The target was the butirosin biosynthesis protein BtrG from Enterococcus.

Target sequence: MNHELSKTLPLFTYGSLMENFFNYELYLKDRIKEKPQKARMKGELYHLDTKGYPALLPGSQWVYGEVLELLDFEQDIQVLDQLEGFNQGVPNEYHREKTTVYGWNETTQSYDRPLTAYVYRYAVEHDPTFEQHRILLATGDWRHYMEKNTTKTSEKQES

Starting minibinder sequence: SMTKEERKAELERNILALRKQIKYLKIKGQKLGMTGKNQAKLDILEAALKAYKEEYARIEEELKQ

Predicted complex (target, then binder):
Amino acid sequence: MNHELSKTLPLFTYGSLMENFFNYELYLKDRIKEKPQKARMKGELYHLDTKGYPALLPGSQWVYGEVLELLDFEQDIQVLDQLEGFNQGVPNEYHREKTTVYGWNETTQSYDRPLTAYVYRYAVEHDPTFEQHRILLATGDWRHYMEKNTTKTSEKQES
Amino acid sequence: SMTKEERKAELERNILALRKQIKYLKIKGQKLGMTGKNQAKLDILEAALKAYKEEYARIEEELKQ
Repeated sequence: MNHELSKTLPLFTYGSLMENFFNYELYLKDRIKEKPQKARMKGELYHLDTKGYPALLPGSQWVYGEVLELLDFEQDIQVLDQLEGFNQGVPNEYHREKTTVYGWNETTQSYDRPLTAYVYRYAVEHDPTFEQHRILLATGDWRHYMEKNTTKTSEKQES
Repeated sequence: SMTKEERKAELERNILALRKQIKYLKIKGQKLGMTGKNQAKLDILEAALKAYKEEYARIEEELKQ
């Protein structure tokens, strides 16, 4: 019993796998049990300016994202592991780890529903250029960052 | 359910992110050699970008009416 429960877990997303981003559309939209739910976790969130996607590191700030359940965990997680560069026979780009996340509770209007989920933590030890291209997201909110950086003043930015 | 204006803004965010990731993969391929895995990822992202740009153009035309 415990082995099956520990193998199948929800996924916490904080970047382009969030609802209404392209990797959600490409990989998750038709592969999840229900729409993603708002959630947050402890960490430290960066945008990687040269790569165009975020990096989650350990930390004590709130990182806002979504939690979801895959339809066929074993099959679907292998696709995501490949996308995120985890356990592919080369140095990882991300590590898939267990963490505690806090789901949004509509009744209490707060993030008070703890659960264990997988998250893709950035393998900063394999990025020697990290300090040169990281942007700390003080809000812990990549969706907000992208909204601010794609409005009327940033339409032409490439890199 | 999303308005046309909301979908347009969503497409703008996605197009920008796709362009950056495509550029990153192309530069990585130039520096380190393009792998079959990375070429496949690039092809998927290019197709998504094309589709999003076509939808964006349709929405812009509809909003003029």

Every structure and every verdict on binding here was computed, not measured.

The first candidate changed N to I at position 14, and its predicted effect was to reduce binding relative to the starting design, the initial reference. From the binder's first helix, N14 had hydrogen-bonded to the backbone of target N20 and F22 while resting against F21 and F22. An isoleucine side chain cannot make those bonds, which may be why the candidate had no reliable pose.

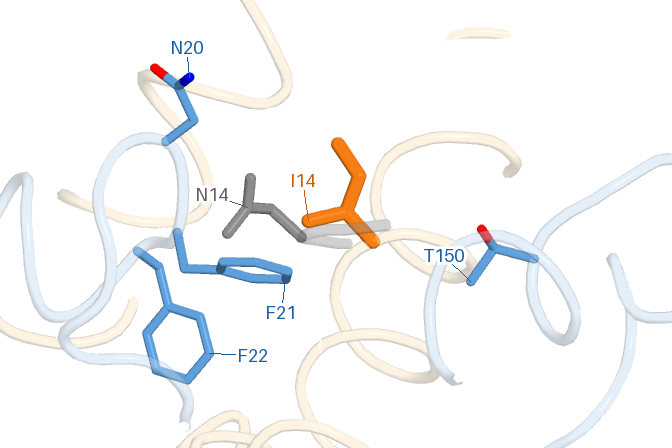
N to I at position 14, overlaid on the reference pose near target N20, F21 and F22, with the old side chain gray, the new one orange and target residues blue. Here and below, any dashes link polar atoms that lie close in one sampled model; the text goes by what most predictions agree on, which may be fewer bonds.

With K to L at position 41, the binder was predicted to come out behind the reference. K41, on the second helix, had hydrogen-bonded to the backbone of target L83. The candidate could not be placed with confidence, plausibly because leucine lacks the amino group for that bond.

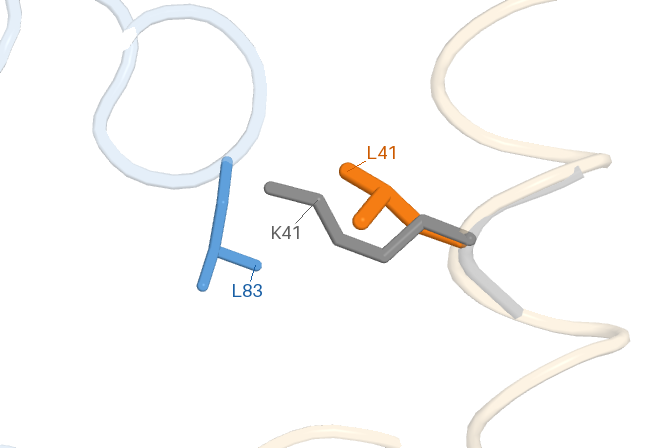
K to L at position 41, overlaid on the reference pose beside target L83.

Pairing E to S at position 12 with K to N at position 23 weakened the modelled interaction. Binder E12 had only grazed target T150, and K23 had no consistent partner, yet no dependable pose emerged. The contacts did not explain this one.

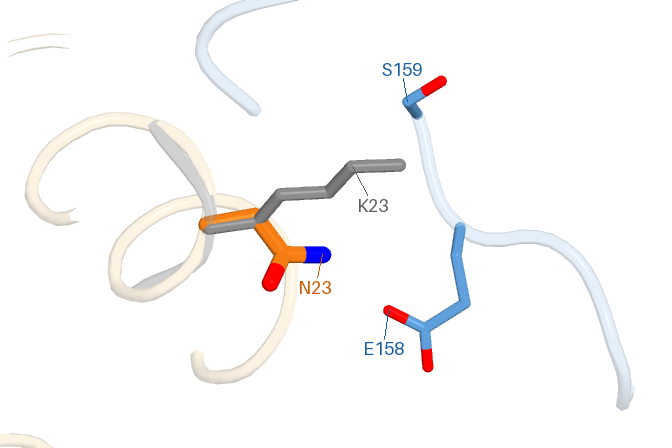
K to N at position 23, overlaid on the reference pose with target E158 and S159.

What M to L at position 2 and N to W at position 14 did to predicted binding was reduce it. Binder M2 had merely brushed target N20, so I suspected the exchange of N14's backbone hydrogen bonds for a bulky ring. The pose was uncertain, however, and the two effects could not be separated.

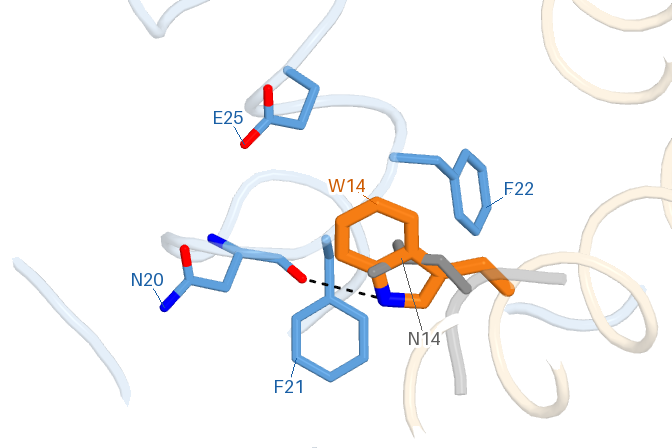
N to W at position 14, with target N20, F21, F22 and E25.

A candidate carrying E to I at position 10 and R to K at position 19 came out far ahead in the predictions. Binder E10 had hydrogen-bonded to target N20 and leaned against it; I10 kept only the packing. Position 19 had no steady contact with either side chain. Elsewhere, binder R7 gained a salt bridge to target E25, while binder I44 left target L26. Removing a nearby negative charge may have freed R7, though neither mutation was tested alone. Both were carried into the new reference.

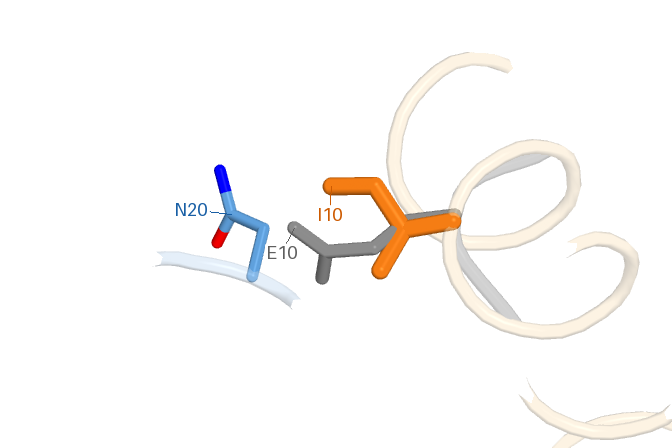
E to I at position 10, beside target N20.

Together, R to D at position 7 and R to G at position 13 greatly weakened the computed interaction. R7 had paired with target E25, and R13 had lain across target F21, M146, E147 and T150, forming a salt bridge with E147. No trustworthy pose remained. Aspartate could repel E25, while glycine offers no side chain and tends to loosen a helix, so either could have contributed.

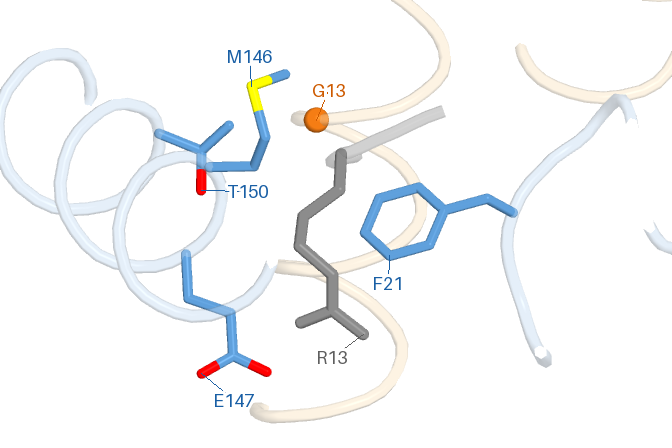
R to G at position 13, with target F21, M146, E147 and T150.

The effect of N to I at position 14, this time in the new reference, was a large drop in predicted binding. Again the binder had no well-defined placement. Seeing this in two backgrounds suggested that hydrophobic bulk could not replace the hydrogen bonds to the backbone of target N20 and F22.

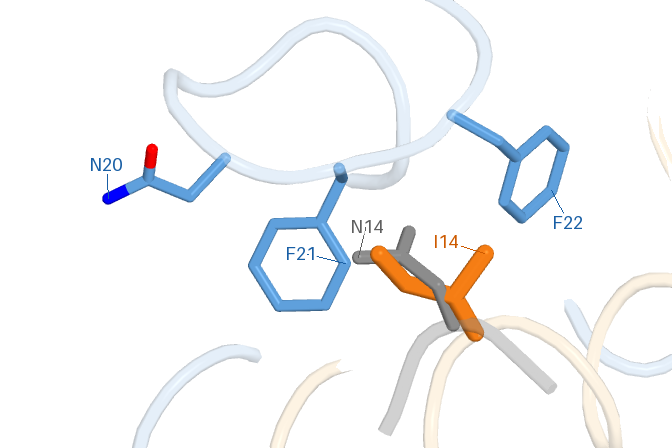
N to I at position 14, with target N20, F21 and F22.

Combining L to H at position 18 with Y to M at position 52 put the binder far behind the reference in the predictions. Binder L18 and Y52 had pressed on target F22 from different helices. A more polar side chain on one and the loss of a ring on the other probably spoiled that enclosure, though there was no reliable pose to inspect.

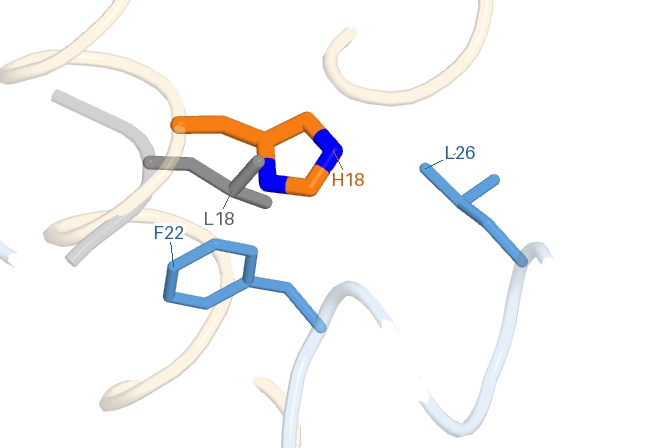
L to H at position 18, with target F22 and L26.

K to H at position 37 with Y to N at position 52 weakened the predicted interaction. Binder K37 had skimmed target Q88, and H37 settled against target Q82, but binder N52 no longer reached target F22. Binder R13 also gained a hydrogen bond to the target N20 backbone as N14 lost its own, and stopped packing against target E147. The losses apparently outweighed the gains.

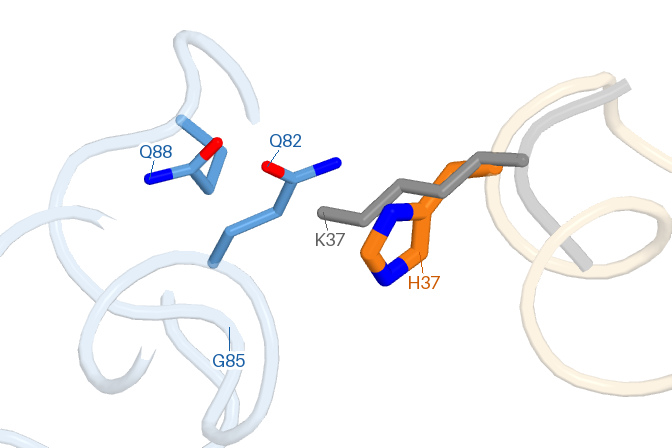
K to H at position 37, with target Q82, G85 and Q88.

What R to N at position 13 and Y to K at position 52 did was sharply reduce modelled binding. Binder N13 touched target E147 and hydrogen-bonded to T150, but gave up the salt bridge and the packing against F21 and M146. Binder K52 traded target F22 for a salt bridge to target E25. New polar contacts seemed poor compensation for uncovering hydrophobic surface.

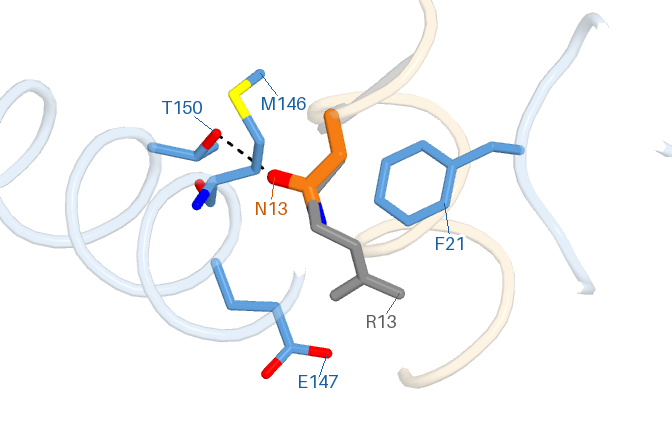
R to N at position 13, with target F21, M146, E147 and T150.

Tested alone, N to Y at position 14 was predicted to fall far behind the reference. Like isoleucine and tryptophan, tyrosine left the binder without a convincing pose. All three lack the compact amide that had bonded to the backbone of target N20 and F22, the likeliest common cause.

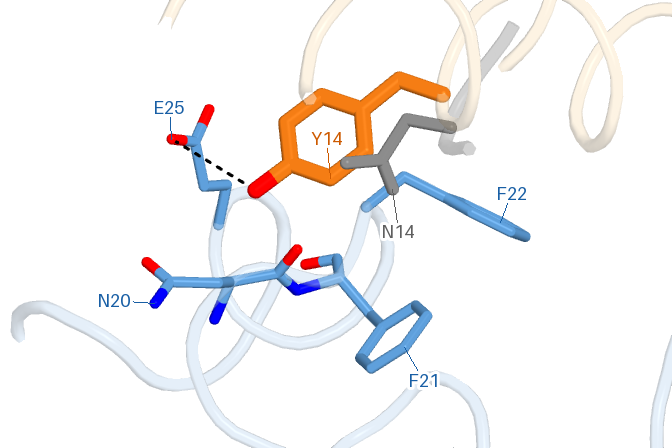
N to Y at position 14, with target N20, F21, F22 and E25.

R to Q at position 7 plus K to I at position 20 made the computed interaction much weaker. Binder Q7 lost hold of target E25. Binder I20 still lay against target G52, but lacked the lysine's salt bridge to target D49 and its hydrogen bond to that residue's backbone. Each mutation removed a charge pair, and I could not say which mattered more.

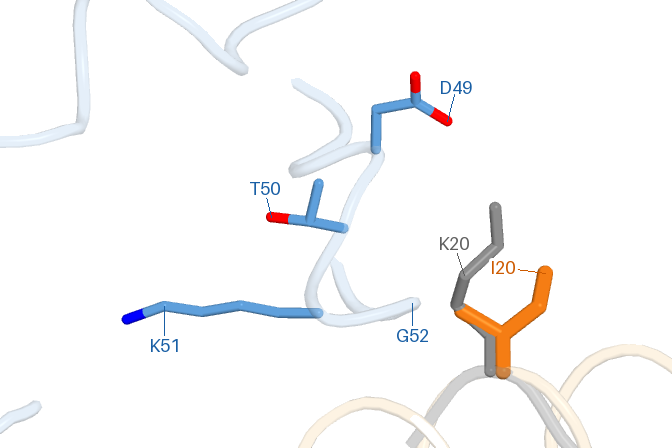
K to I at position 20, with target D49, T50, K51 and G52.

The predicted effect of R to K at position 7 and E to Y at position 12 was a large reduction in binding. Binder Y12 found target S154, but K7 made no steady contact despite keeping the charge. Arginine's longer reach and forked tip may be needed to engage target E25, although the tyrosine could also have carried a cost.

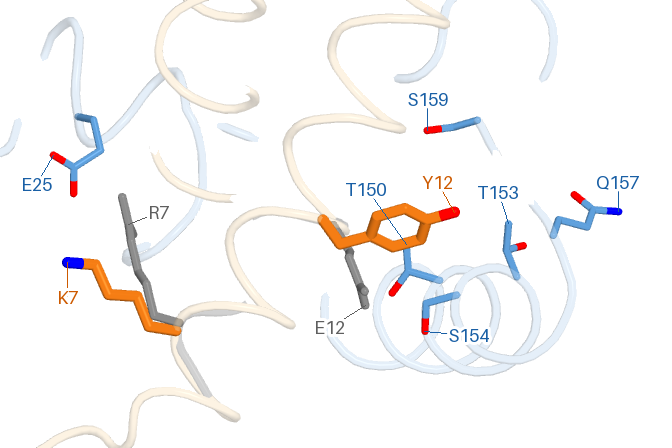
R to K at position 7 and E to Y at position 12, with target E25, T150 and S154.

With A to L at position 17 and Q to Y at position 21, the binder came out ahead in predicted binding. A17 had touched only target F22, whereas L17 reached target F21, F22, G52, W142 and M146, apparently filling a hydrophobic hollow. Binder Y21 stayed against target F22 and Y53 but lost the glutamine's contact with G52, including the backbone hydrogen bond. Binder R13 stopped packing against target M146 and E147. The leucine looked the likelier contributor, but the mutations were tested as a pair, and both entered the reference.

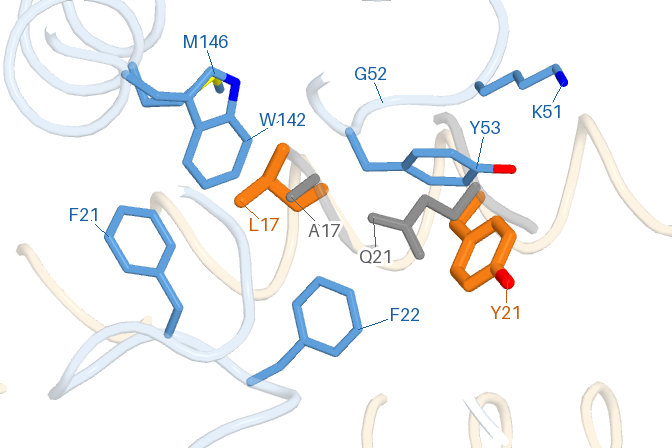
A to L at position 17 and Q to Y at position 21, with target F21, F22, Y53, W142 and M146.

R to K at position 13 and L to K at position 16 together weakened the modelled interaction. K13 kept target F21 but lost T150, the E147 salt bridge and the hydrogen bond to the N20 backbone, while its charge remained near target R143. Binder L16 had rested on target T150 and T153, which K16 hardly reached.

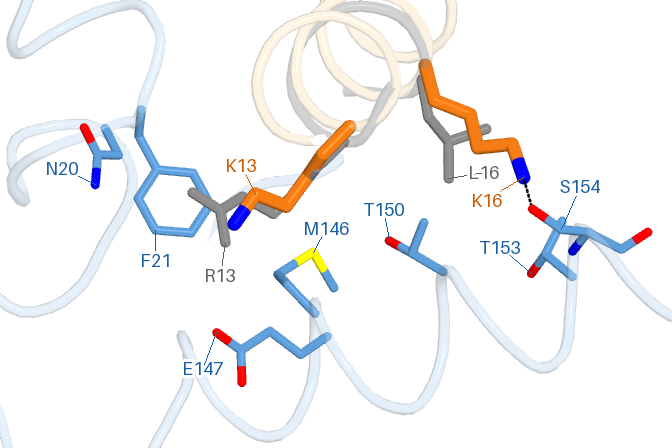
R to K at position 13 and L to K at position 16, with target F21, E147, T150 and T153.

What R to I at position 13 did to predicted binding was improve it. Isoleucine gave up the salt bridge to target E147 and the hydrogen bond to the N20 backbone, but fitted against target F21, M146, E147 and T150. It also removed a positive charge from beside target R143, so better packing and less repulsion may both have helped. Binder M2, I10 and K20 gained packing against target N20, F21 and D49, respectively. This candidate became the reference.

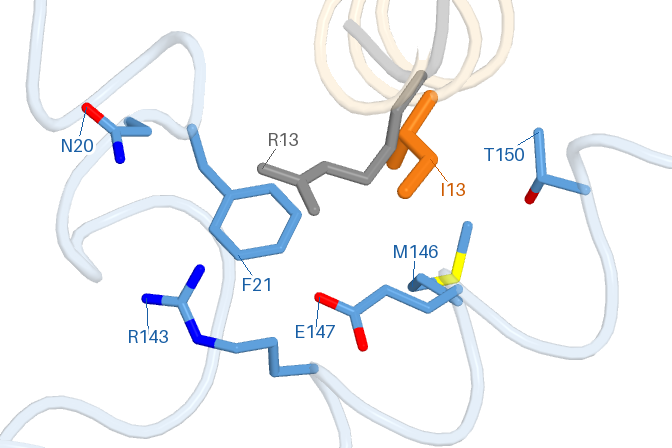
R to I at position 13, with target F21, R143, M146, E147 and T150.

A candidate with I to H at position 13 and L to W at position 18 was computed to lie far behind the reference. Its pose was unresolved. Histidine may have matched the surface around target F21 and M146 poorly, and tryptophan may have been too large where binder L18 had met target F22.

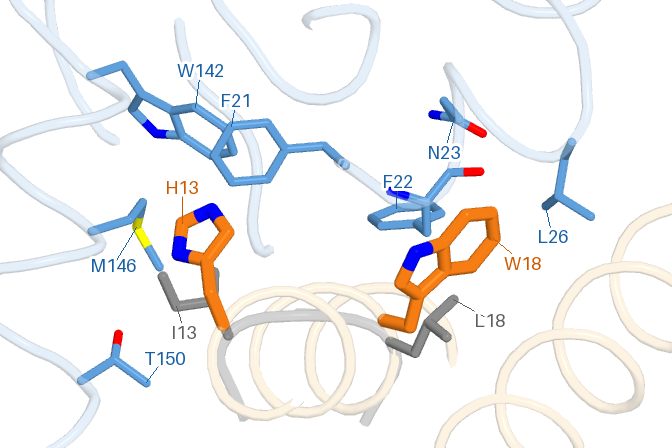
I to H at position 13 and L to W at position 18, overlaid on the reference pose with target F21, F22, L26 and M146.

On its own, L to K at position 16 left the predicted interaction essentially unchanged. Lysine kept the packing against target T150 and added a hydrogen bond to the backbone of target N149, and it was not carried forward. This tolerance hinted that position 13 had caused the earlier double-lysine loss, though the backgrounds differed.

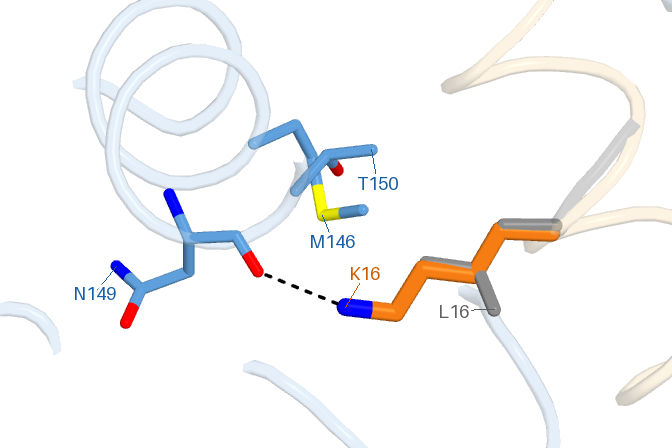
L to K at position 16, with target M146, N149 and T150.

The effect of R to K at position 7 with L to V at position 17 was to reduce predicted binding. Lysine again missed target E25, and the shorter valine kept only target F22 and W142. Binder I10, K20 and Y21 also lost packing against target F21, D49 and F22, respectively. Either mutation could have contributed, and the reference stood.

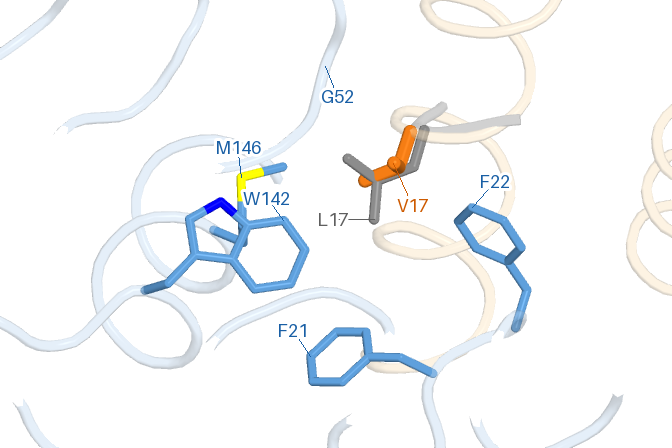
L to V at position 17, with target F21, F22, G52, W142 and M146.

The best design overall combined E to I at position 10, R to I at position 13, A to L at position 17, R to K at position 19 and Q to Y at position 21. It had a confidently modelled interface and was predicted to bind far better than the start.

Final sequence: SMTKEERKAILEINILLLKKYIKYLKIKGQKLGMTGKNQAKLDILEAALKAYKEEYARIEEELKQ

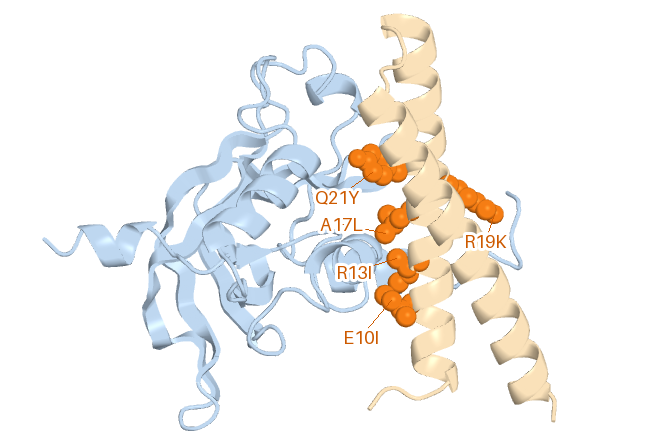
The whole final complex, with the target pale blue, the binder pale orange and side chains that differ from the start as orange spheres.

The predictions favored a binder that covered target F21 and F22 with well-fitted hydrophobic side chains. That meant isoleucine at position 13 near target M146, leucine at 17 reaching toward target W142, and binder L18, Y21, L45 and Y52 around target F22, with binder I10 at the edge. Within this patch they favored asparagine at 14, bonded to the target backbone. Around it they favored arginine at 7 for target E25, lysine at 20 for target D49 and lysine at 41 for the backbone of target L83, while position 16 accepted leucine or lysine.

The predictions disfavored hydrophobic or aromatic replacements at binder position 14 and leucine at 41. Less certainly, since these mutations came in pairs, they also disfavored removing the flanking salt bridges, putting even lysine at 7, shortening the side chain at 17, or replacing L18 or Y52.